The target was the bacterial ribosome hibernation promoting factor.

Target sequence: MDIRIQAIHFDATEQLKAFIQKKLEKLTRFADDIQAAEVVLKVVKPEVSNNKEASIKLKVNGADFFVDKTGNSFEESVDLCIDVLKRKLEKHKEA

Starting nanobody, numbered sequentially rather than by an antibody scheme: QLQLVESGGGLVQPGGSLRLSCEASGFTIEDHVMYWYRQAPGKQRELVAFINSDGSTYYADSVKGRFTISRDNAKNTVYLQMNSLRPEDTAIYYCAKNVLEGFLLTDYWGKGTPVTVSS

The two are predicted to dock like this:
Amino acid sequence: MDIRIQAIHFDATEQLKAFIQKKLEKLTRFADDIQAAEVVLKVVKPEVSNNKEASIKLKVNGADFFVDKTGNSFEESVDLCIDVLKRKLEKHKEA
Amino acid sequence: QLQLVESGGGLVQPGGSLRLSCEASGFTIEDHVMYWYRQAPGKQRELVAFINSDGSTYYADSVKGRFTISRDNAKNTVYLQMNSLRPEDTAIYYCAKNVLEGFLLTDYWGKGTPVTVSS
């Protein structure tokens, strides 16, 4: 799986990148044809809580899946995205 | 074909209420952060509210306590209940979501629904 991570107006730490990569690699339990994952991290508005947005697009053979979530940390937001993507991969498999 | 259609705007007196609707097609609103923005003539577009998939919400300070964002996943529709309206709430209100194309994150906007608060 080709994984690309972009952080808007900040540099993501190596720890955060490794966290994201590990979570995305676990999605291979639900599909063996995941070609790429595109991850964009941004802060929606600095003065608000729950403002760490993660946007994730998976490229799978025959489909793209795109989700975005906010949370109090980028790790939380990525986890929320992973939960949705898991369900979408399960549905895609049944088709 | 992604589409966002806002409705429910109009002319209202100060202190009045309006409920805006945003009907989405081409995607499932539950998978995304959904946003309401507004833009008054000659001003920059400003964030009013958003709702996350878990139902958590954000409100700009200028509308907090007066506006409520909500959604109906079965109707694929987002709402903005606007109470205690003030003349400064006059704007075109837009429903929006993020779009990721070729690693470029941008916003998709509806055409907007105009709201005028005037005595």

All structures and binding outcomes described here were computed, not measured.

## Variant 1

The edit p.Glu30Tyr, in CDR1, was predicted to bind better than the starting design. Both residues hydrogen-bonded to target Lys69 through the backbone, and nearby, binder His32 gained packing against target Asp68. Tyrosine made no new contact itself, so the benefit may have come from how the loop settled. This variant became the current lead.

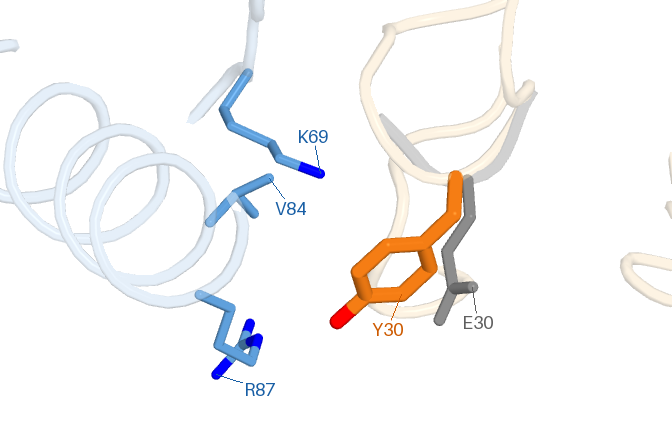
The p.Glu30Tyr edit, with the old side chain in gray, the new one in orange, and target Lys69, Val84 and Arg87 in blue. Dashes in these pictures mark polar contacts in a single prediction; some don't hold up in repeat predictions, and the text doesn't count them.

## Variant 2

With p.Val33Ile in CDR1, predicted affinity decreased. Isoleucine kept valine's backbone hydrogen bond to target Asp68 and its contacts with Lys69 and Thr70, and also pressed against Glu53 and Asp68. Binder His32, however, lost contact with target Val67. The extra carbon may have crowded a snug site, and valine was retained.

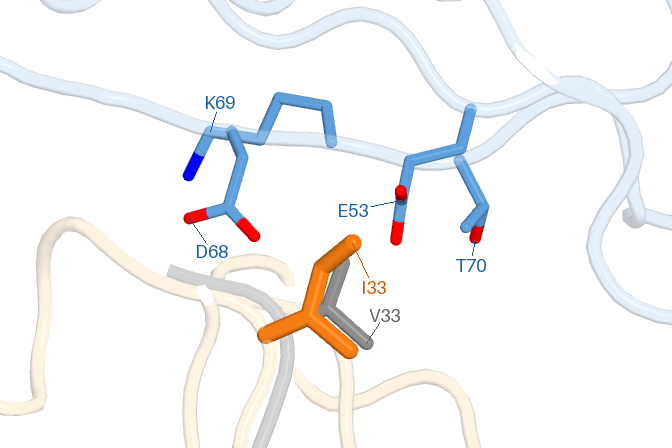
The p.Val33Ile edit beside target Glu53, Asp68, Lys69 and Thr70.

## Variant 3

The CDR1 edit p.Thr28Asp was expected to enhance affinity. Neither threonine nor aspartate touched the target consistently, so the contacts did not explain the gain. The edit was carried forward, joining Tyr30 in the current lead.

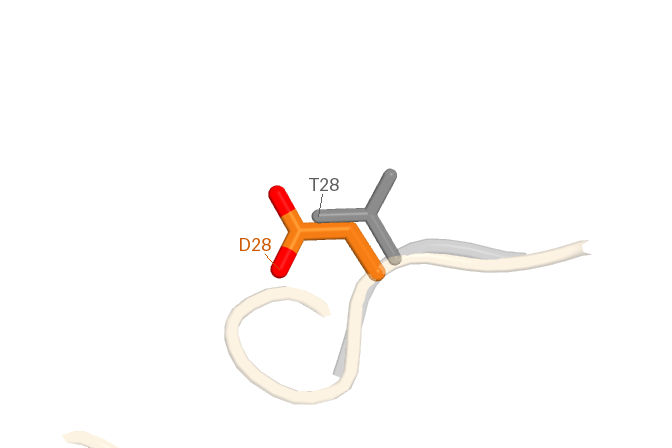
The p.Thr28Asp edit, with no target residue near enough to draw.

## Variant 4

Repeated on the lead carrying Asp28, p.Val33Ile was again predicted to bind worse. Isoleucine added contacts with target Glu53 and Thr70 and a main-chain hydrogen bond with Asp68. Binder Leu47 reached target Lys45, but binder His32 and Phe50 lost target Val67 and Val44, respectively. The repeated loss at His32 suggested that added bulk displaced its neighbours. Valine stayed.

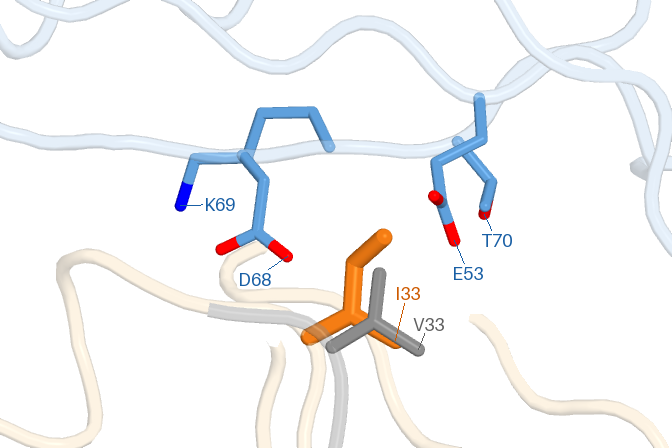
Target Glu53, Asp68, Lys69 and Thr70 around p.Val33Ile.

## Variant 5

The modelled interface deteriorated sharply with p.Leu100Ile in CDR3. Like leucine, isoleucine lay against target Val40, Lys57 and Phe66 and made a backbone hydrogen bond to Lys57; it also reached Ser55. Binder Phe103 lost its packing with target Ile5, Gln6 and Glu38. Isoleucine branches closer to the backbone than leucine, which may have strained the loop. The edit was dropped.

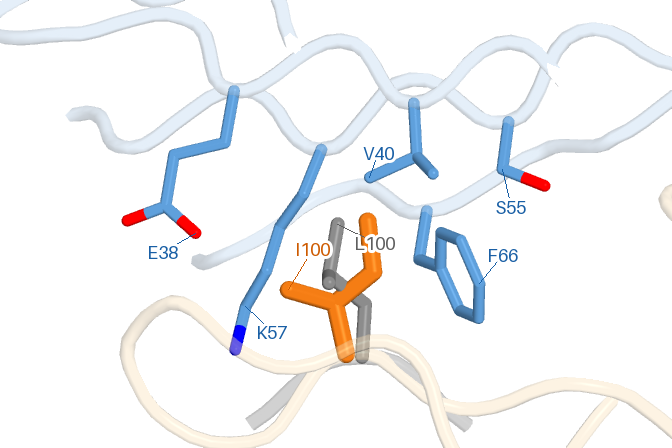
The p.Leu100Ile edit among target Glu38, Val40, Ser55, Lys57 and Phe66.

## Variant 6

The CDR3 edit p.Leu105Asp was expected to reduce affinity greatly. Leucine had covered target Val40 and Lys42, whereas the variant could not be placed reliably on the target. Burying a carboxylate against valine is costly, and nearby target Glu53 may have added repulsion. Leucine was kept.

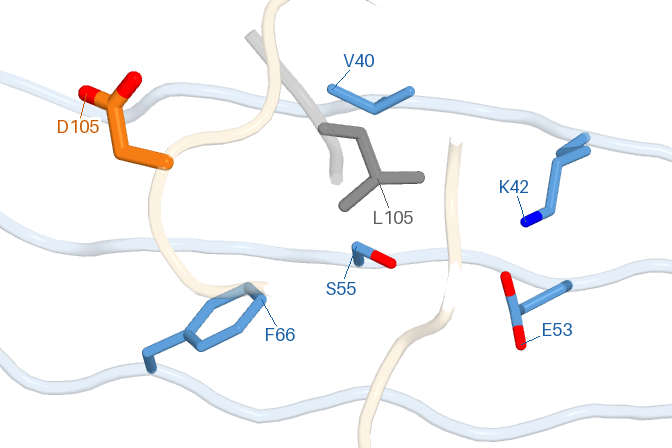
The p.Leu105Asp variant overlaid on the earlier pose, with target Val40, Lys42 and Glu53.

## Variant 7

Predicted affinity fell steeply with p.Asp31Trp in CDR1. Aspartate had formed a salt bridge with target Lys88, touched Val67 and paired its backbone with that of Asp68. No dependable binding geometry emerged for tryptophan. Loss of the charge pair, the bulky ring, or both could have been responsible, and the edit was discarded.

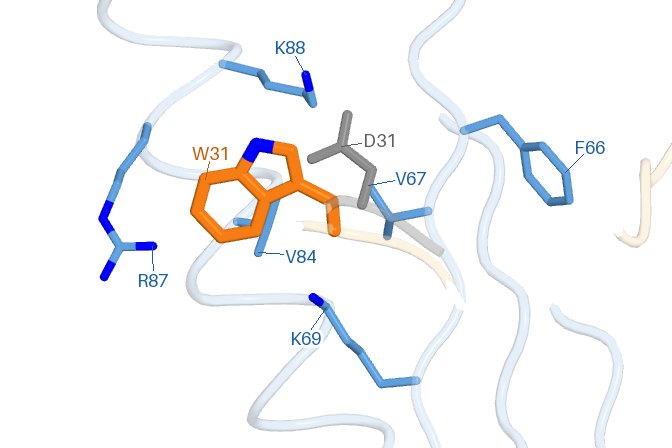
The p.Asp31Trp variant superimposed on the earlier pose, near target Val67, Val84 and Lys88.

## Variant 8

In CDR2, p.Ser53Phe left predicted affinity about the same. Serine had both touched and hydrogen-bonded to target Lys69. Phenylalanine gave up the bond, stayed against the lysine and reached Leu80 on a target helix. The nonpolar contact apparently offset the polar loss. The current lead kept serine.

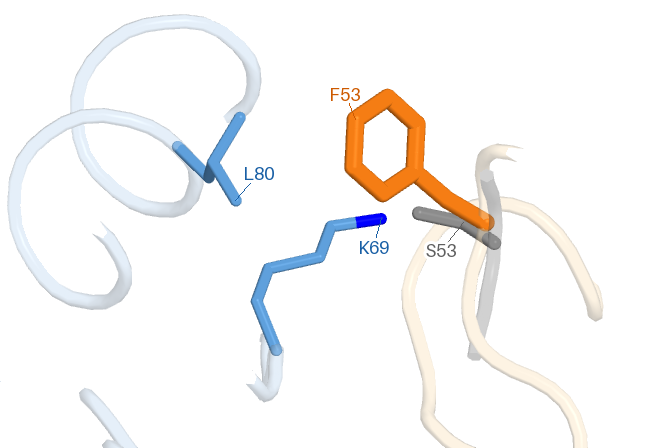
The p.Ser53Phe edit next to target Lys69 and Leu80.

## Variant 9

The CDR2 variant p.Tyr58Met was predicted to bind about as well as the current lead. Tyrosine had rested on target loop residues Lys45 and Val48, while methionine held only Val48. Binder Leu47 picked up target Lys45, and binder Phe50 gained target Thr70, perhaps compensating. The ring seemed dispensable, but the edit was not adopted.

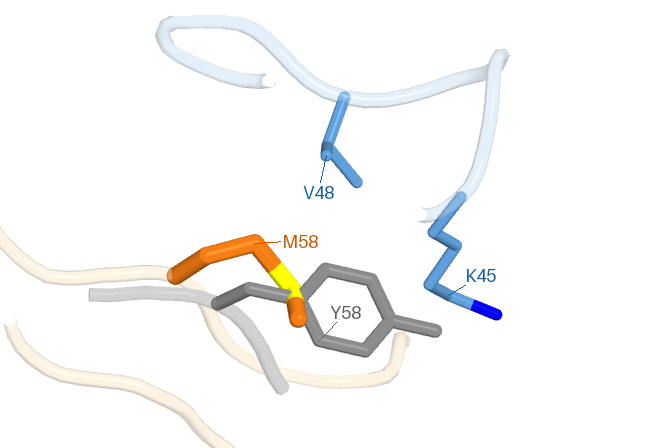
Target Lys45 and Val48 beside p.Tyr58Met.

## Variant 10

Together, p.Tyr30Gly, p.Tyr35Arg and p.Tyr58Leu were predicted to bind far worse. In CDR1, Gly30 kept the backbone bond to target Lys69, and Arg35 replaced a hydrogen bond to target Glu53 with salt bridges to Glu53 and Asp68. In CDR2, Leu58 preserved tyrosine's contacts. Packing shifted elsewhere: among other changes, binder Asp31 moved from target Val67 to Val84, and binder Leu105 left target Lys42.

The new salt bridges were not enough. Glycine may have loosened CDR1, or arginine may have fitted poorly, but neither was tested alone. All three edits were dropped.

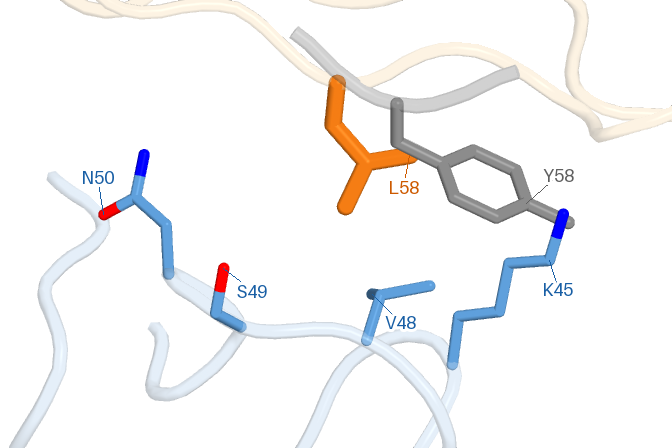
The p.Tyr58Leu edit near target Lys45, Val48, Ser49 and Asn50.

## Variant 11

Combining p.Tyr35Ala in CDR1 with p.Leu100Phe and p.Glu101Leu in CDR3 made the modelled interface deteriorate severely, leaving no trustworthy pose. The edits removed the groups that had hydrogen-bonded to target Glu53 and formed a salt bridge with target Lys57. They also put a rigid ring where leucine had fitted against target Val40 and Phe66. Their separate costs were unknown, and none was retained.

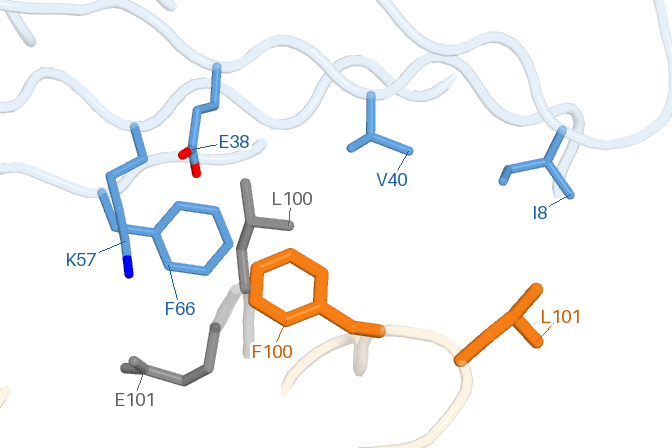
The p.Leu100Phe and p.Glu101Leu edits laid onto the earlier pose, with target Val40, Lys57 and Phe66.

## Variant 12

A large decrease in predicted affinity followed p.His32Arg in CDR1. Histidine had nestled along target Phe66, Val67 and Asp68, hydrogen-bonding to the Phe66 backbone and to Asp68. The arginine variant's placement was uncertain. Although arginine can pair with aspartate, its long chain probably could not reproduce the compact ring's fit. Histidine stayed.

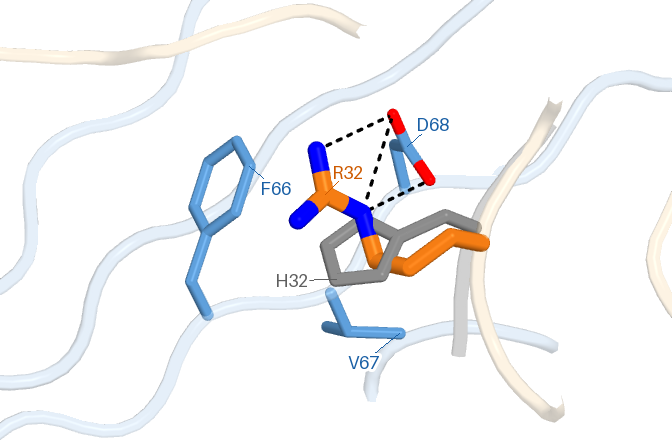
The p.His32Arg edit alongside target Phe66, Val67 and Asp68.

## Variant 13

The set p.Asp31His, p.Val33Asn and p.Leu100Ile was expected to reduce affinity markedly, and it gave no reliable complex. It removed the acidic partner of target Lys88, made a packing residue beside target Asp68 and Lys69 polar, and repeated an edit that had been very costly alone. That edit might have sufficed, so the effect of the CDR1 pair was unresolved. The current lead stood.

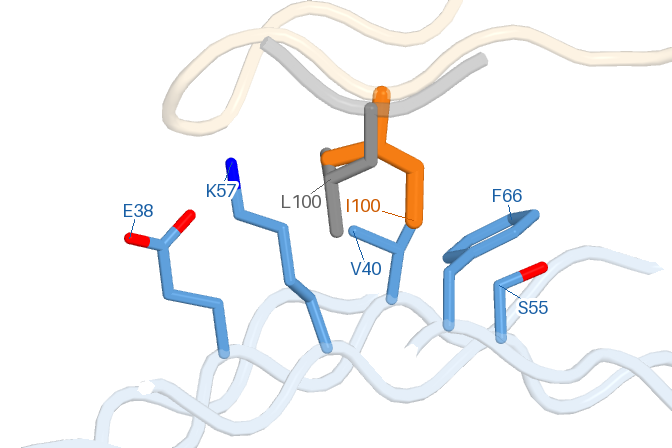
Target Glu38, Val40, Ser55, Lys57 and Phe66 around p.Leu100Ile.

## Variant 14

With p.Ser56Gly and p.Tyr58Gly in CDR2 and p.Asn98Arg in CDR3, predicted affinity increased. Binder position 56 only grazed target Asn50 before and after, and Gly58 gave up tyrosine's contacts with target Lys45 and Val48. Binder Asn98 had hydrogen-bonded to target Glu53 and Asp68. Arginine instead lay against Glu53, Phe66 and Asp68 and formed a salt bridge with Glu53, despite the nearby positive charge of target Lys42.

Elsewhere, binder Val33 gained a main-chain bond with target Asp68, and binder Tyr30 and Leu47 reached target Val84 and Lys45, respectively. Binder His32 lost its bond to target Phe66 and its contact with Val67, and binder Asn52 lost a bond to target Thr70. The salt bridge was a plausible contributor, but no variant isolated it. All three edits entered the current lead.

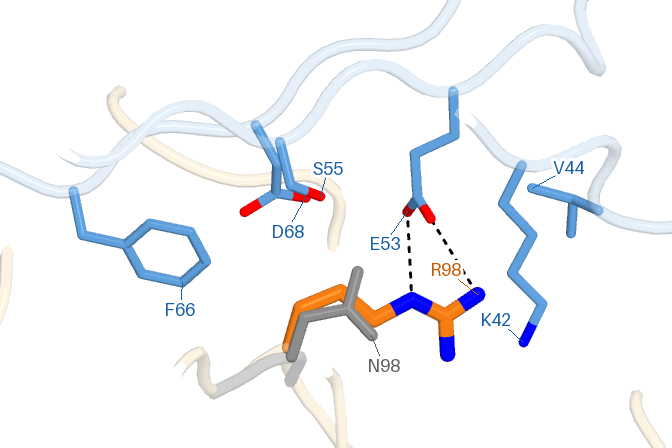
The p.Asn98Arg edit among target Lys42, Glu53, Phe66 and Asp68.

## Variant 15

The CDR3 edit p.Phe103Asn made little difference to predicted affinity. Phenylalanine had spread across target Arg4, Ile5, Gln6, Glu38 and Val40; asparagine kept only the backbone hydrogen bond to Gln6. Binder Leu100 and Glu101 lost their polar links to target Lys57, while binder His32 regained its bond to target Phe66. The ring seemed to contribute less than its contacts suggested. The edit was not carried forward.

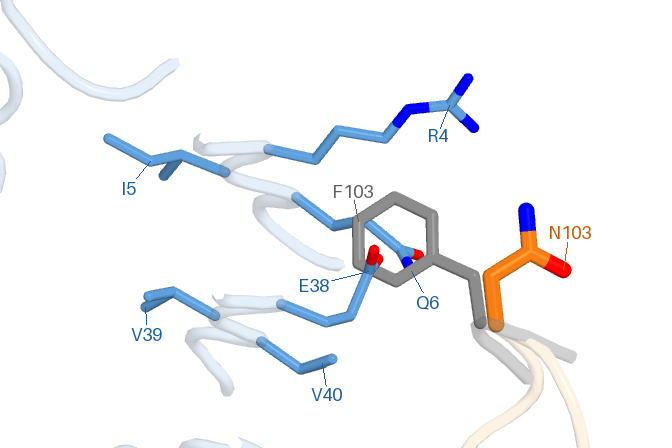
The p.Phe103Asn edit facing target Arg4, Ile5, Gln6, Glu38 and Val40.

## Variant 16

With p.Phe103Gly, predicted affinity was again essentially unchanged. The ring's packing disappeared, and the backbone bond to target Gln6 survived. Since glycine has no side chain, this supported the idea that any contribution here came largely through the main chain. The current lead kept phenylalanine.

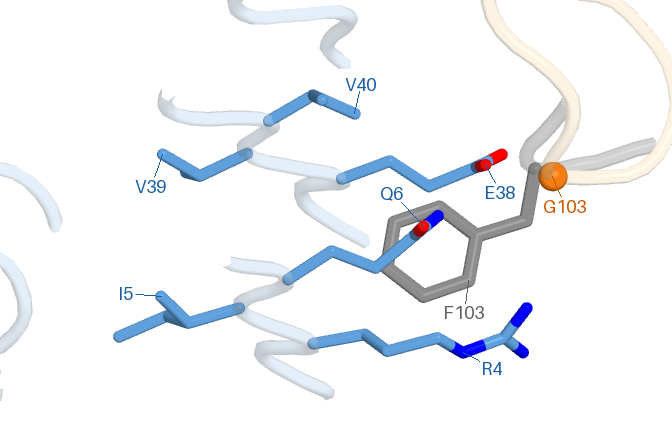
Target Arg4, Ile5, Gln6, Glu38 and Val40 near p.Phe103Gly.

## Variant 17

A variant carrying p.Phe50Thr, p.Leu100Met and p.Phe103Asp was predicted to bind worse. In CDR2, Phe50 had contacted target Val44, Val48, Asn50, Asn51 and Thr70, whereas threonine merely brushed Val48. In CDR3, Met100 packed broadly but lost the backbone bond to target Lys57. Binder Asp103 formed a salt bridge with target Arg4 while sitting near the like charge of Glu38. Lost aromatic packing at binder position 50 and charge repulsion were both possible causes. The set was discarded.

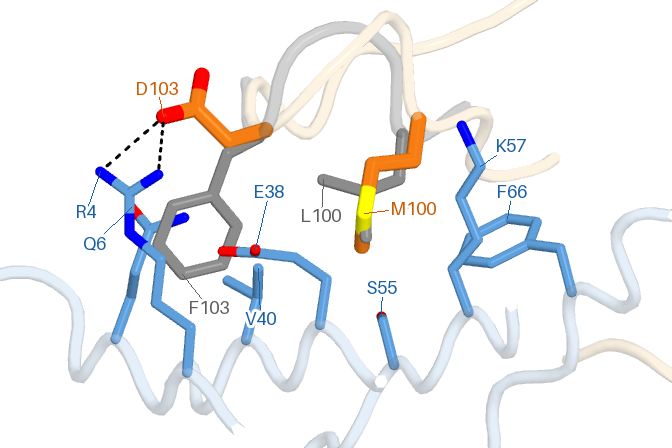
The p.Phe103Asp and p.Leu100Met edits with target Arg4, Gln6, Glu38, Lys57 and Phe66.

## Variant 18

The modelled interface deteriorated with the CDR3 edits p.Leu100Glu, p.Glu101Tyr and p.Leu105Gln. Binder Glu100 took over the salt bridge to target Lys57 but approached the acidic Glu38, and binder Tyr101 found no lasting partner. Binder Gln105 exchanged packing on target Val40 for a hydrogen bond to Ser55, and binder Phe103 lost its bond to target Gln6. Polar residues may have suited the Val40 patch less well than the leucines, though the edits were not separated. None was kept.

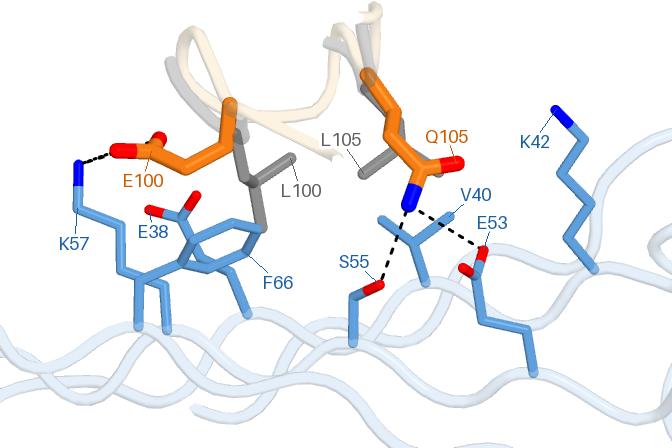
The p.Leu100Glu and p.Leu105Gln edits near target Glu38, Val40, Ser55 and Lys57.

## Variant 19

On its own, p.Leu100Met was expected to leave affinity about level. Methionine preserved leucine's contacts, including the backbone bond to target Lys57, and added Glu38 and Ser55. Losses elsewhere included the salt bridge from binder Glu101 to target Lys57. A flexible nonpolar chain without isoleucine's early branch appeared acceptable, which pointed to the other edits, or their combination, in variant 17. Leucine remained.

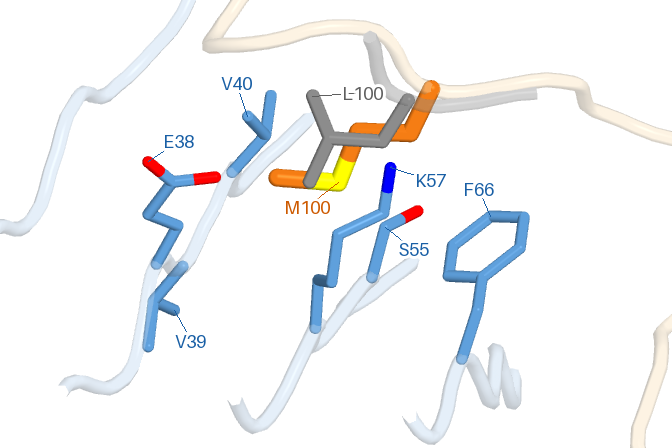
The p.Leu100Met edit against target Glu38, Val40, Ser55, Lys57 and Phe66.

## Final design

Variant 14 was the best design overall. It carried p.Thr28Asp, p.Glu30Tyr, p.Ser56Gly, p.Tyr58Gly and p.Asn98Arg, had a confidently modelled interface, and was predicted to bind far better than the starting nanobody.

Final sequence: QLQLVESGGGLVQPGGSLRLSCEASGFDIYDHVMYWYRQAPGKQRELVAFINSDGGTGYADSVKGRFTISRDNAKNTVYLQMNSLRPEDTAIYYCAKRVLEGFLLTDYWGKGTPVTVSS

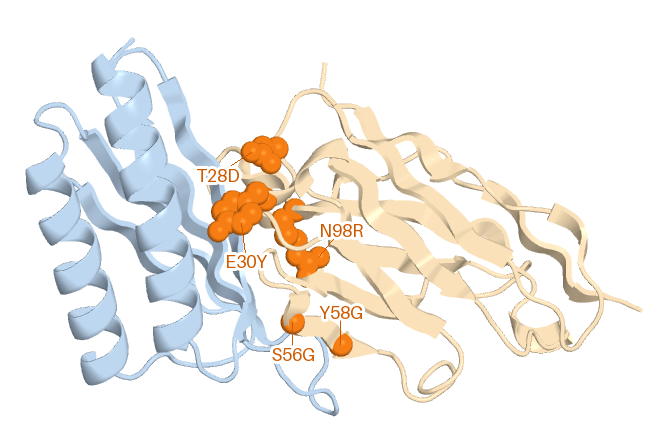
The final complex, with the target in pale blue, the binder in pale orange and side chains that differ from the start as orange spheres.

## What the predictions favored

The predictions favored a CDR1 fitted closely along the target strand from Phe66 to Thr70, with backbone hydrogen bonds and compact side chains. On the binder, this meant Asp31 opposite target Lys88, histidine at 32 and valine at 33. Binder Asp28 and Tyr30 each helped, without a clear explanation from their own contacts.

In CDR3, the favored arrangement covered target Val40 with nonpolar residues: leucine or methionine at 100, and leucine at 105. Binder Tyr35 and Arg98 engaged target Glu53, and binder Phe50 lay against the target loop around Val48, although these three positions were only edited in combinations. Binder positions 53, 58 and 103 were more tolerant.

The predictions argued against added bulk at binder positions 31 to 33, branching next to the backbone at 100, and a negative charge at 105. Additional contacts or salt bridges did not by themselves mean higher predicted affinity.